The target is glyceraldehyde-3-phosphate dehydrogenase (phosphorylating) from Spiruromorpha.

Target sequence: MSKPKVGINGFGRIGRLVLRAAVEKDTVDVVSVNDPFINMDYMVYMFKYDSTHGRFKGTVTAEGGKLVVSSTGKSTHKITVHNSKDPKEIPWGTDGAEYVVESTGVF

Starting nanobody, numbered sequentially along the chain: EVQLVESGGGLVQTGGSLRLSCTASGSISSFGPMGWYRQVPGTQYELVAGILSNGITYYEDSVKGRFTISRDNAKNTLYLQMNSLKPEDTGMYYCAGELRTTGRYSWGQGTQVTVSS

All structures and effects on binding here are computed predictions, not measurements.

## Variant 1: CDR3 positions 98 and 101

What do E98->D and T101->Q do to the starting design?

Prediction: The pair is harmful. The shorter D98 keeps the salt bridge to target R16 and the hydrogen bond to the backbone of target R13, but fits less closely against R13. Position 101 only grazes R13 either way. Lost reach may matter, though neither change is tested alone. The start remains the incumbent, the best design so far.

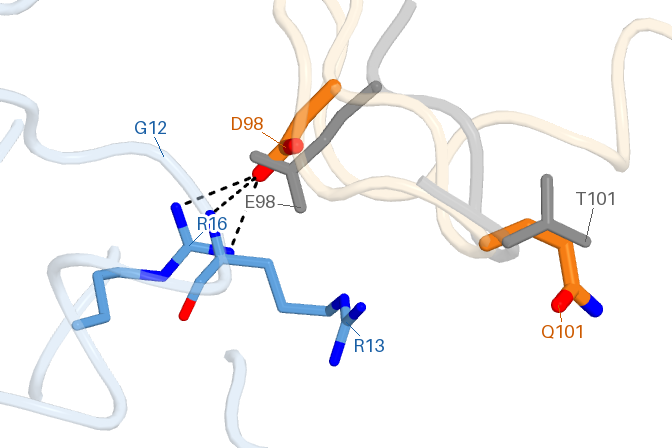
E98->D and T101->Q near target G12, R13 and R16, with old side chains gray, new ones orange and target residues blue. Each close-up shows one of several predicted models, with close polar atoms joined by dashes; the text counts only contacts that most of the models share.

## Variant 2: CDR3 position 100

How does R100->Y compare with the incumbent?

Prediction: It is harmless, but brings no gain and is not kept. Both residues hydrogen-bond to target R13 through their own backbone, which probably explains why the side chain can vary.

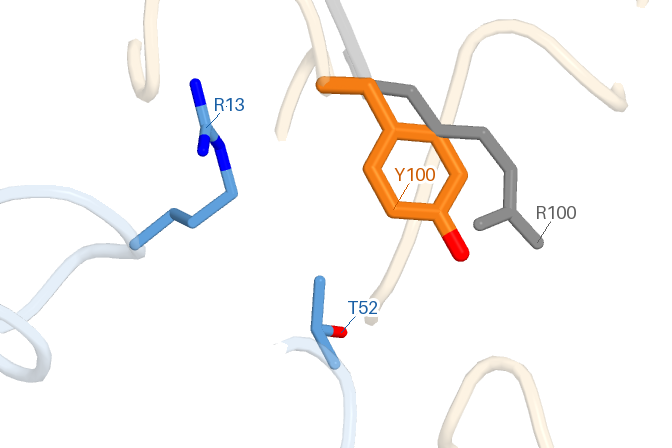
R100->Y with target R13 and T52.

## Variant 3: CDR3 positions 105 and 106

What happens with Y105->R and S106->Y?

Prediction: Together they are helpful and give a new incumbent. Y105 only brushed target I38 and M46, whereas R105 lies against I38 and forms a salt bridge with D35 on a target strand. Position 106 makes no lasting contact either way, and the backbone of binder T101 gains a hydrogen bond to target R13. The charge pair is a plausible, though not isolated, cause.

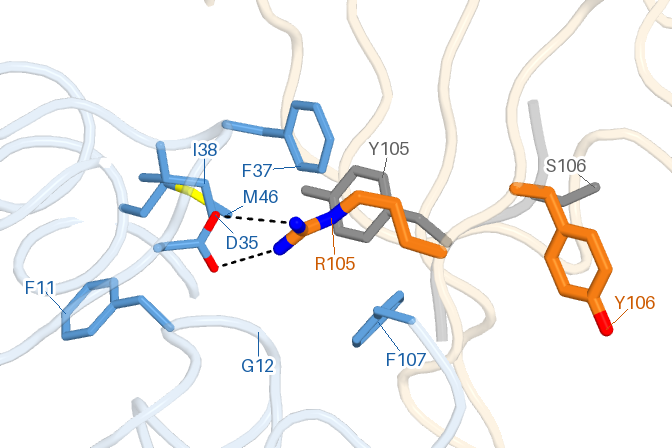
Y105->R and S106->Y with target D35, F37, I38 and M46.

## Variant 4: CDR3 position 105

What does R105->T do on its own?

Prediction: This change is harmful. Small, neutral threonine loses hold of target D35 and I38, and binder Y37 loses a hydrogen bond to the backbone of target F37. New CDR2 contacts with target D50 do not compensate. Arginine's length and charge appear to matter, and it stays.

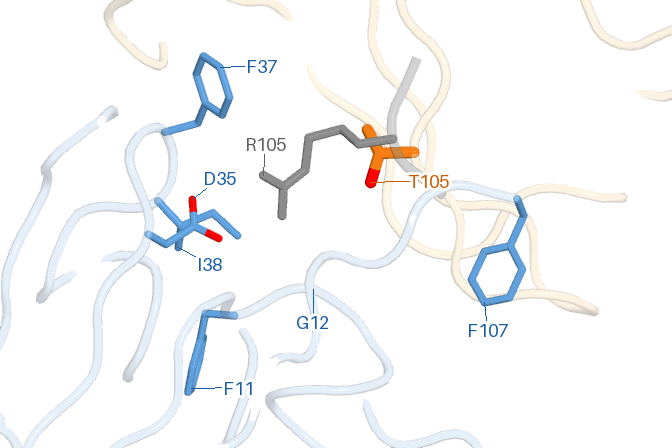
R105->T with target D35, F37 and I38.

## Variant 5: CDR1 position 32

How does the design fare with G32->S?

Prediction: Serine is helpful and joins the incumbent. Glycine made no stable contact, and S32 only skims target R13. Elsewhere, binder E60 gains a hydrogen bond to target N39 and the backbone of binder L52 gains one to target Y45, while R105 eases away from target I38. The effect may be indirect, since replacing glycine restricts a loop's flexibility.

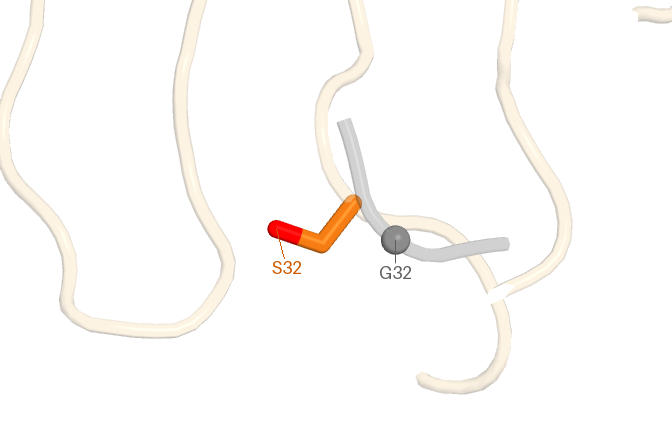
G32->S, with no target residue close enough to be drawn.

## Variant 6: CDR2 position 54 and CDR3 position 105

What follows from N54->S with R105->Y?

Prediction: The combination is harmful, and the incumbent stands. N54 hydrogen-bonded to the backbone of target Y49, a contact the shorter serine does not keep. Y105 gives up the salt bridge to target D35 for a glancing touch on target Y42. Either loss could contribute.

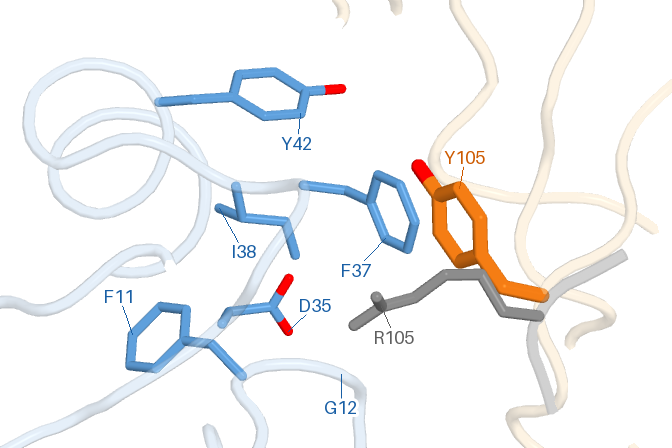
R105->Y with target D35, F37, I38 and Y42.

## Variant 7: CDR2 position 51

What is the effect of I51->F?

Prediction: Phenylalanine is harmful and is dropped. Position 51 stays marginal, brushing target Y42 instead of Y45. Binder I56 and T57 gain contacts with target Y45, but binder L52 loses its backbone hydrogen bond there and E98 loosens against target R13. The bulkier ring may shift its neighbours.

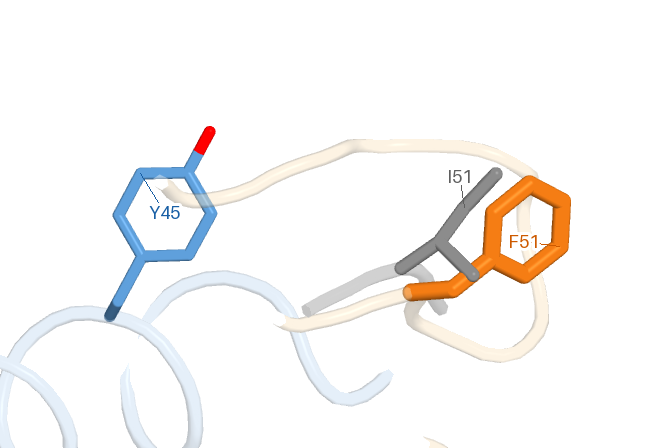
I51->F with target Y45.

## Variant 8: CDR3 positions 99 and 105

How do L99->D and R105->Y work together?

Prediction: They are strongly harmful and are discarded. D99 loses leucine's faint contact with target R13. Y105 rests against target G12 and hydrogen-bonds to its backbone, but the salt bridge to target D35 is gone. The binder's framework Y45 also leaves target K85. The damage cannot be assigned to one change.

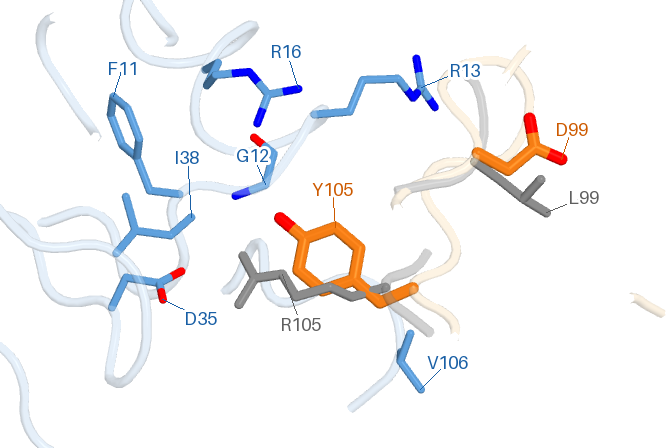
L99->D and R105->Y with target G12, R13, R16 and D35.

## Variant 9: CDR2 position 52 and CDR3 position 105

What comes of L52->Y and R105->G?

Prediction: This variant is severely harmful and is not adopted. It cannot be placed reliably on the target, so its contacts are unknown. In the incumbent, L52 nestles against target Y45, Y49 and D50, where tyrosine might be too large. Glycine at 105 has no side chain to pair with target D35.

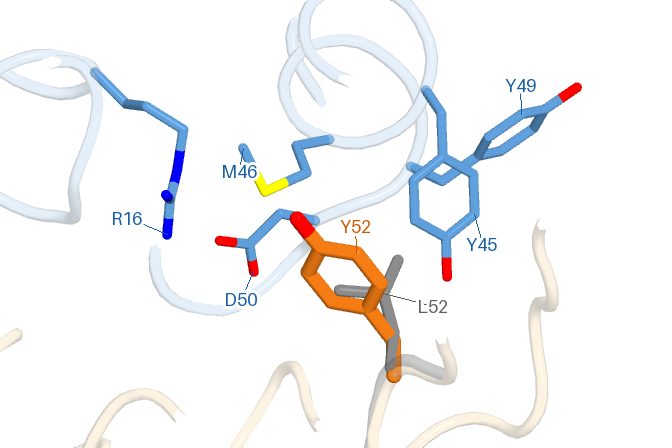
L52->Y, laid onto the incumbent's pose, with target Y45, M46, Y49 and D50.

## Variant 10: CDR2 positions 54 and 56

What do N54->S and I56->T do?

Prediction: They prove harmful, so the incumbent stays. S54 again lacks the hydrogen bond to the backbone of target Y49. T56 preserves isoleucine's backbone hydrogen bond to target Y45 and its contact with Y49, but offers that ring less nonpolar surface. Either change could be responsible.

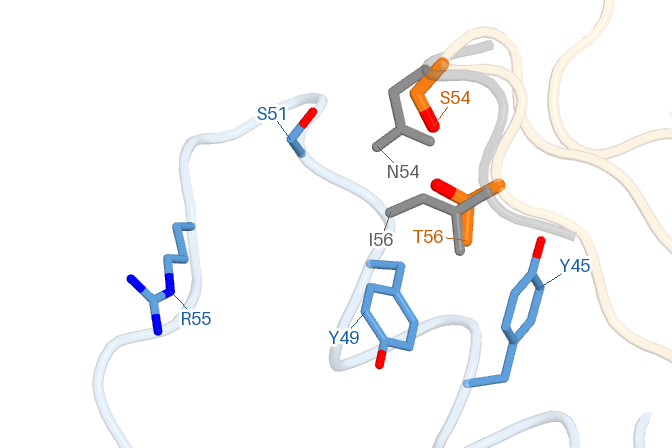
N54->S and I56->T with target Y45, Y49, S51 and R55.

## Variant 11: CDR2 position 52 and CDR3 position 99

Where do L52->V and L99->A leave the design?

Prediction: The pair is harmless, though not carried forward. V52 keeps leucine's contacts with target Y45, Y49 and D50, suggesting that a smaller hydrophobic residue suffices. A99, like leucine, only grazes target R13. The design holds level even though binder N54 loses its hydrogen bond, binder Y45 leaves target K85, and E98 nears the like-charged target D50.

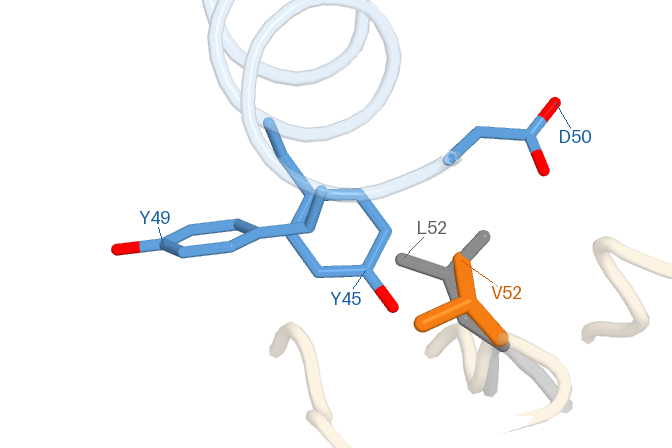
L52->V with target Y45, Y49 and D50.

## Variant 12: CDR2 positions 52 and 57

What results from L52->S and T57->W?

Prediction: These changes are very harmful and are set aside. S52 keeps the backbone hydrogen bond to target Y45 but no longer sits snugly against Y45, Y49 and D50. W57, like threonine, hardly meets target Y45. Binder N54 and E98 also lose contacts. Stripping nonpolar surface from position 52 is a likely cause, though tryptophan's bulk may contribute.

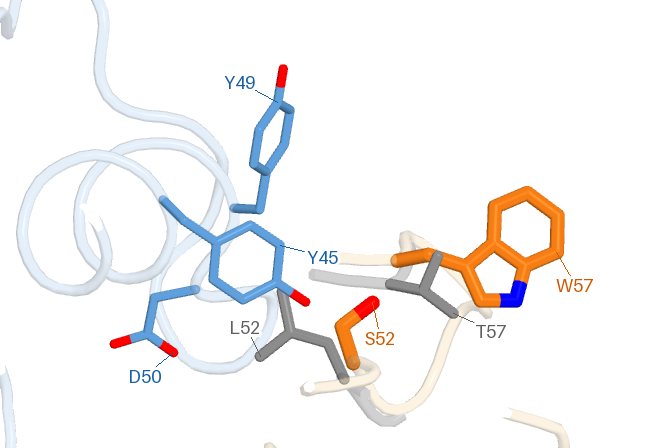
L52->S and T57->W with target Y45, Y49 and D50.

## Variant 13: CDR2 position 50 and CDR3 position 105

How does G50->I with R105->E perform?

Prediction: It is severely harmful, yielding no trustworthy arrangement of the complex, and the incumbent remains. Binder G50 lay at the edge of target Y42 and Y45, where isoleucine may not fit. Glutamate at 105 would be expected to repel target D35. Both explanations are conjecture.

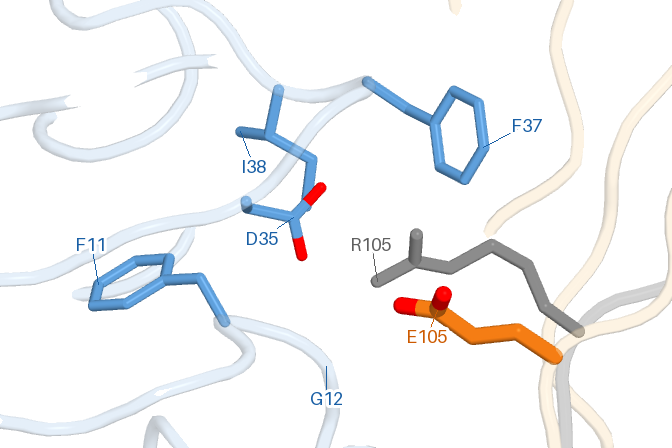
R105->E with target D35, F37 and I38.

## Variant 14: CDR2 position 54 and CDR3 position 100

What about N54->D and R100->Q?

Prediction: Both together are harmless, leaving the incumbent in place. D54 trades the hydrogen bond to target Y49 for light contact with Y49, S51 and R55. Q100 loses the backbone hydrogen bond to target R13, and binder P33, Y45 and E98 shed contacts too. The contacts do not explain the level result, but neither hydrogen bond seems essential.

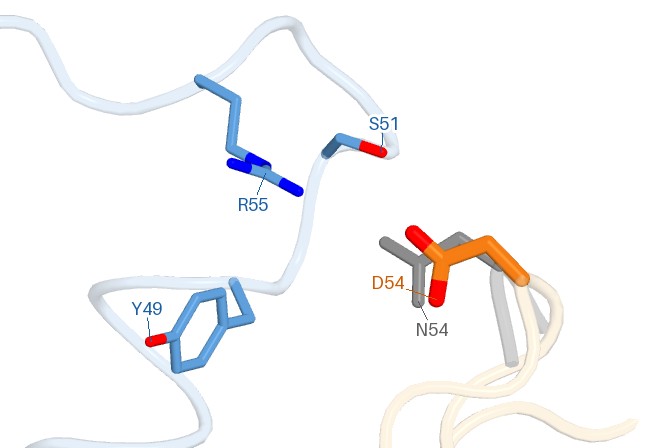
N54->D with target Y49, S51 and R55.

## Variant 15: CDR2 position 57 and CDR3 position 99

What happens with T57->P and L99->E?

Prediction: The pair is helpful and becomes the incumbent. P57 only brushes target Y45, as threonine did, and E99 loses leucine's slight contact with target R13. The gains lie elsewhere: binder P33 settles against target Y42, and R100 against target T52. Proline might stiffen CDR2, and glutamate might suit the positive charge of target R13 and R16, but neither effect is isolated.

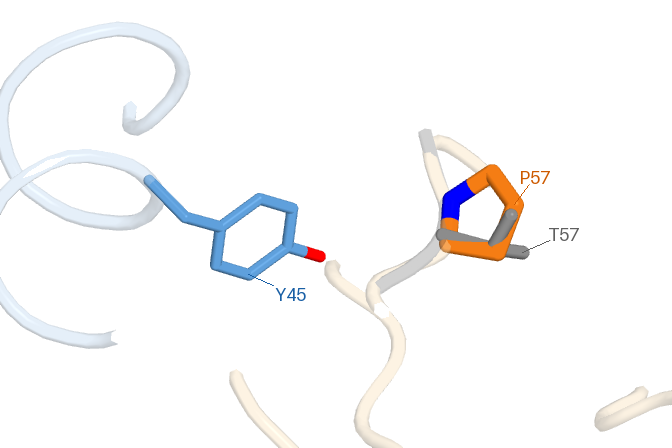
T57->P with target Y45.

## Variant 16: CDR3 position 105

What does R105->Y do alone?

Prediction: Restoring tyrosine is harmful, so arginine stays. The salt bridge to target D35 gives way to weak touches on target F11, G12, R16 and I38. Because binder Y106 is still present, this supports arginine as a contributor to the gain in variant 3.

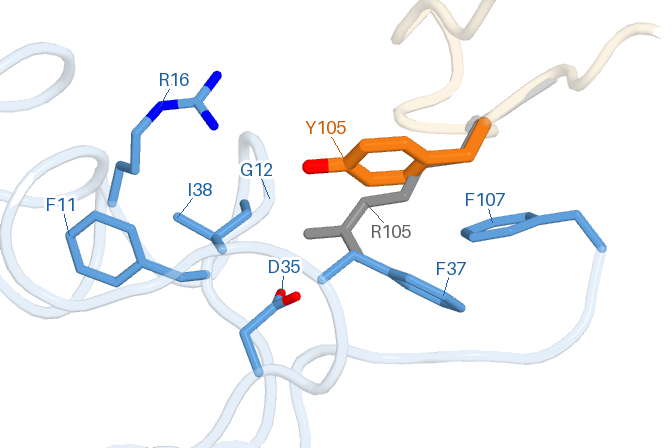
R105->Y with target F11, G12, R16, D35 and I38.

## Variant 17: CDR2 position 58

How does Y58->I compare?

Prediction: Isoleucine is harmful and is not kept. Y58 lies across D41, Y42 and Y45 on a target helix. I58 retains both tyrosines but misses D41, and binder E60 loses its hydrogen bond to target N39. Hydrophobicity alone appears insufficient.

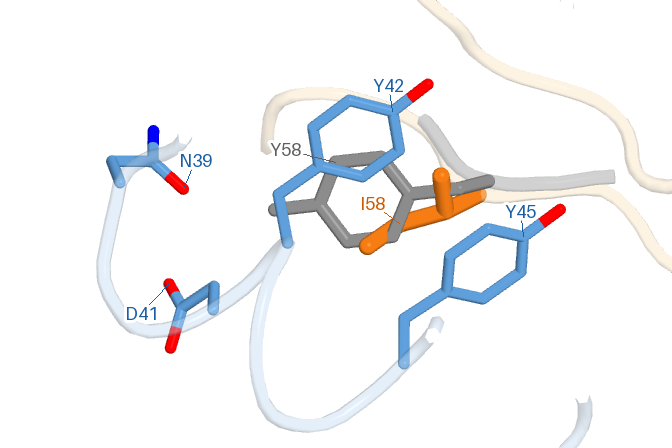
Y58->I with target N39, D41, Y42 and Y45.

## Variant 18: CDR2 position 58

What is the effect of Y58->K?

Prediction: Lysine is harmful, and tyrosine stays. K58 reaches target D41, Y42 and Y45, yet forms no salt bridge with D41, and binder E60 again loses its bond to target N39. Both replacements suggest that the flat ring suits this surface and helps keep E60 in position.

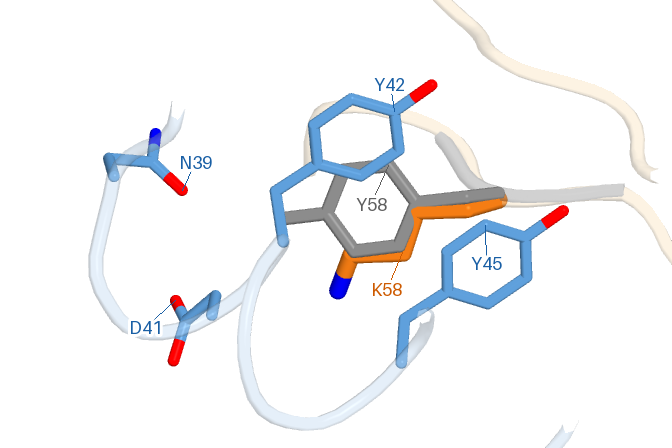
Y58->K with target N39, D41, Y42 and Y45.

## The overall best design

Variant 15 is the best, carrying G32->S, T57->P, L99->E, Y105->R and S106->Y. It is predicted to bind far better than the start, with a confidently modelled interface.

Final sequence: EVQLVESGGGLVQTGGSLRLSCTASGSISSFSPMGWYRQVPGTQYELVAGILSNGIPYYEDSVKGRFTISRDNAKNTLYLQMNSLKPEDTGMYYCAGEERTTGRRYWGQGTQVTVSS

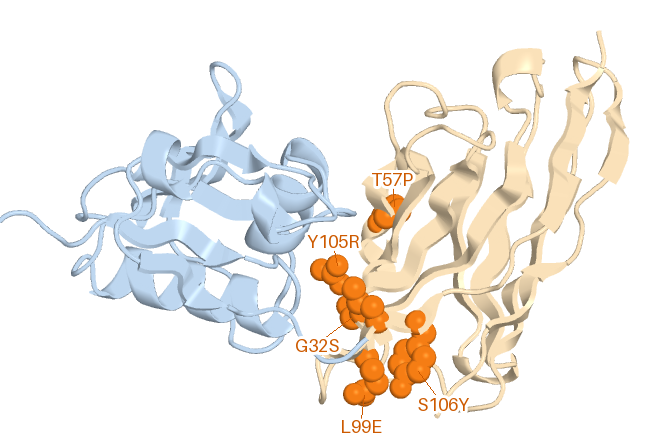
The whole final complex, with the target pale blue, the binder pale orange and side chains that differ from the start as orange spheres.

## What this target wants

The predictions favor nonpolar and aromatic side chains against the target's helical Y42, Y45, M46 and Y49, supplied by binder P33, L47, L52, I56 and Y58. Position 58 prefers tyrosine to isoleucine or lysine, and position 52 appears to suit leucine or valine. Binder Y37 and W107 cover target F37, while E60 hydrogen-bonds to target N39.

They also favor complementary charges in CDR3: arginine at 105 for target D35, and an acid at 98 for target R16, with glutamate the safer choice. Binder position 100 is more tolerant. S32 and the P57/E99 pair are favored, apparently through indirect effects.

The clearest things to avoid are giving up R105 or Y58 and placing phenylalanine at binder position 51. Serine or tyrosine at 52, isoleucine at 50, serine at 54 and threonine at 56 are also suspect, though each appears only alongside another change.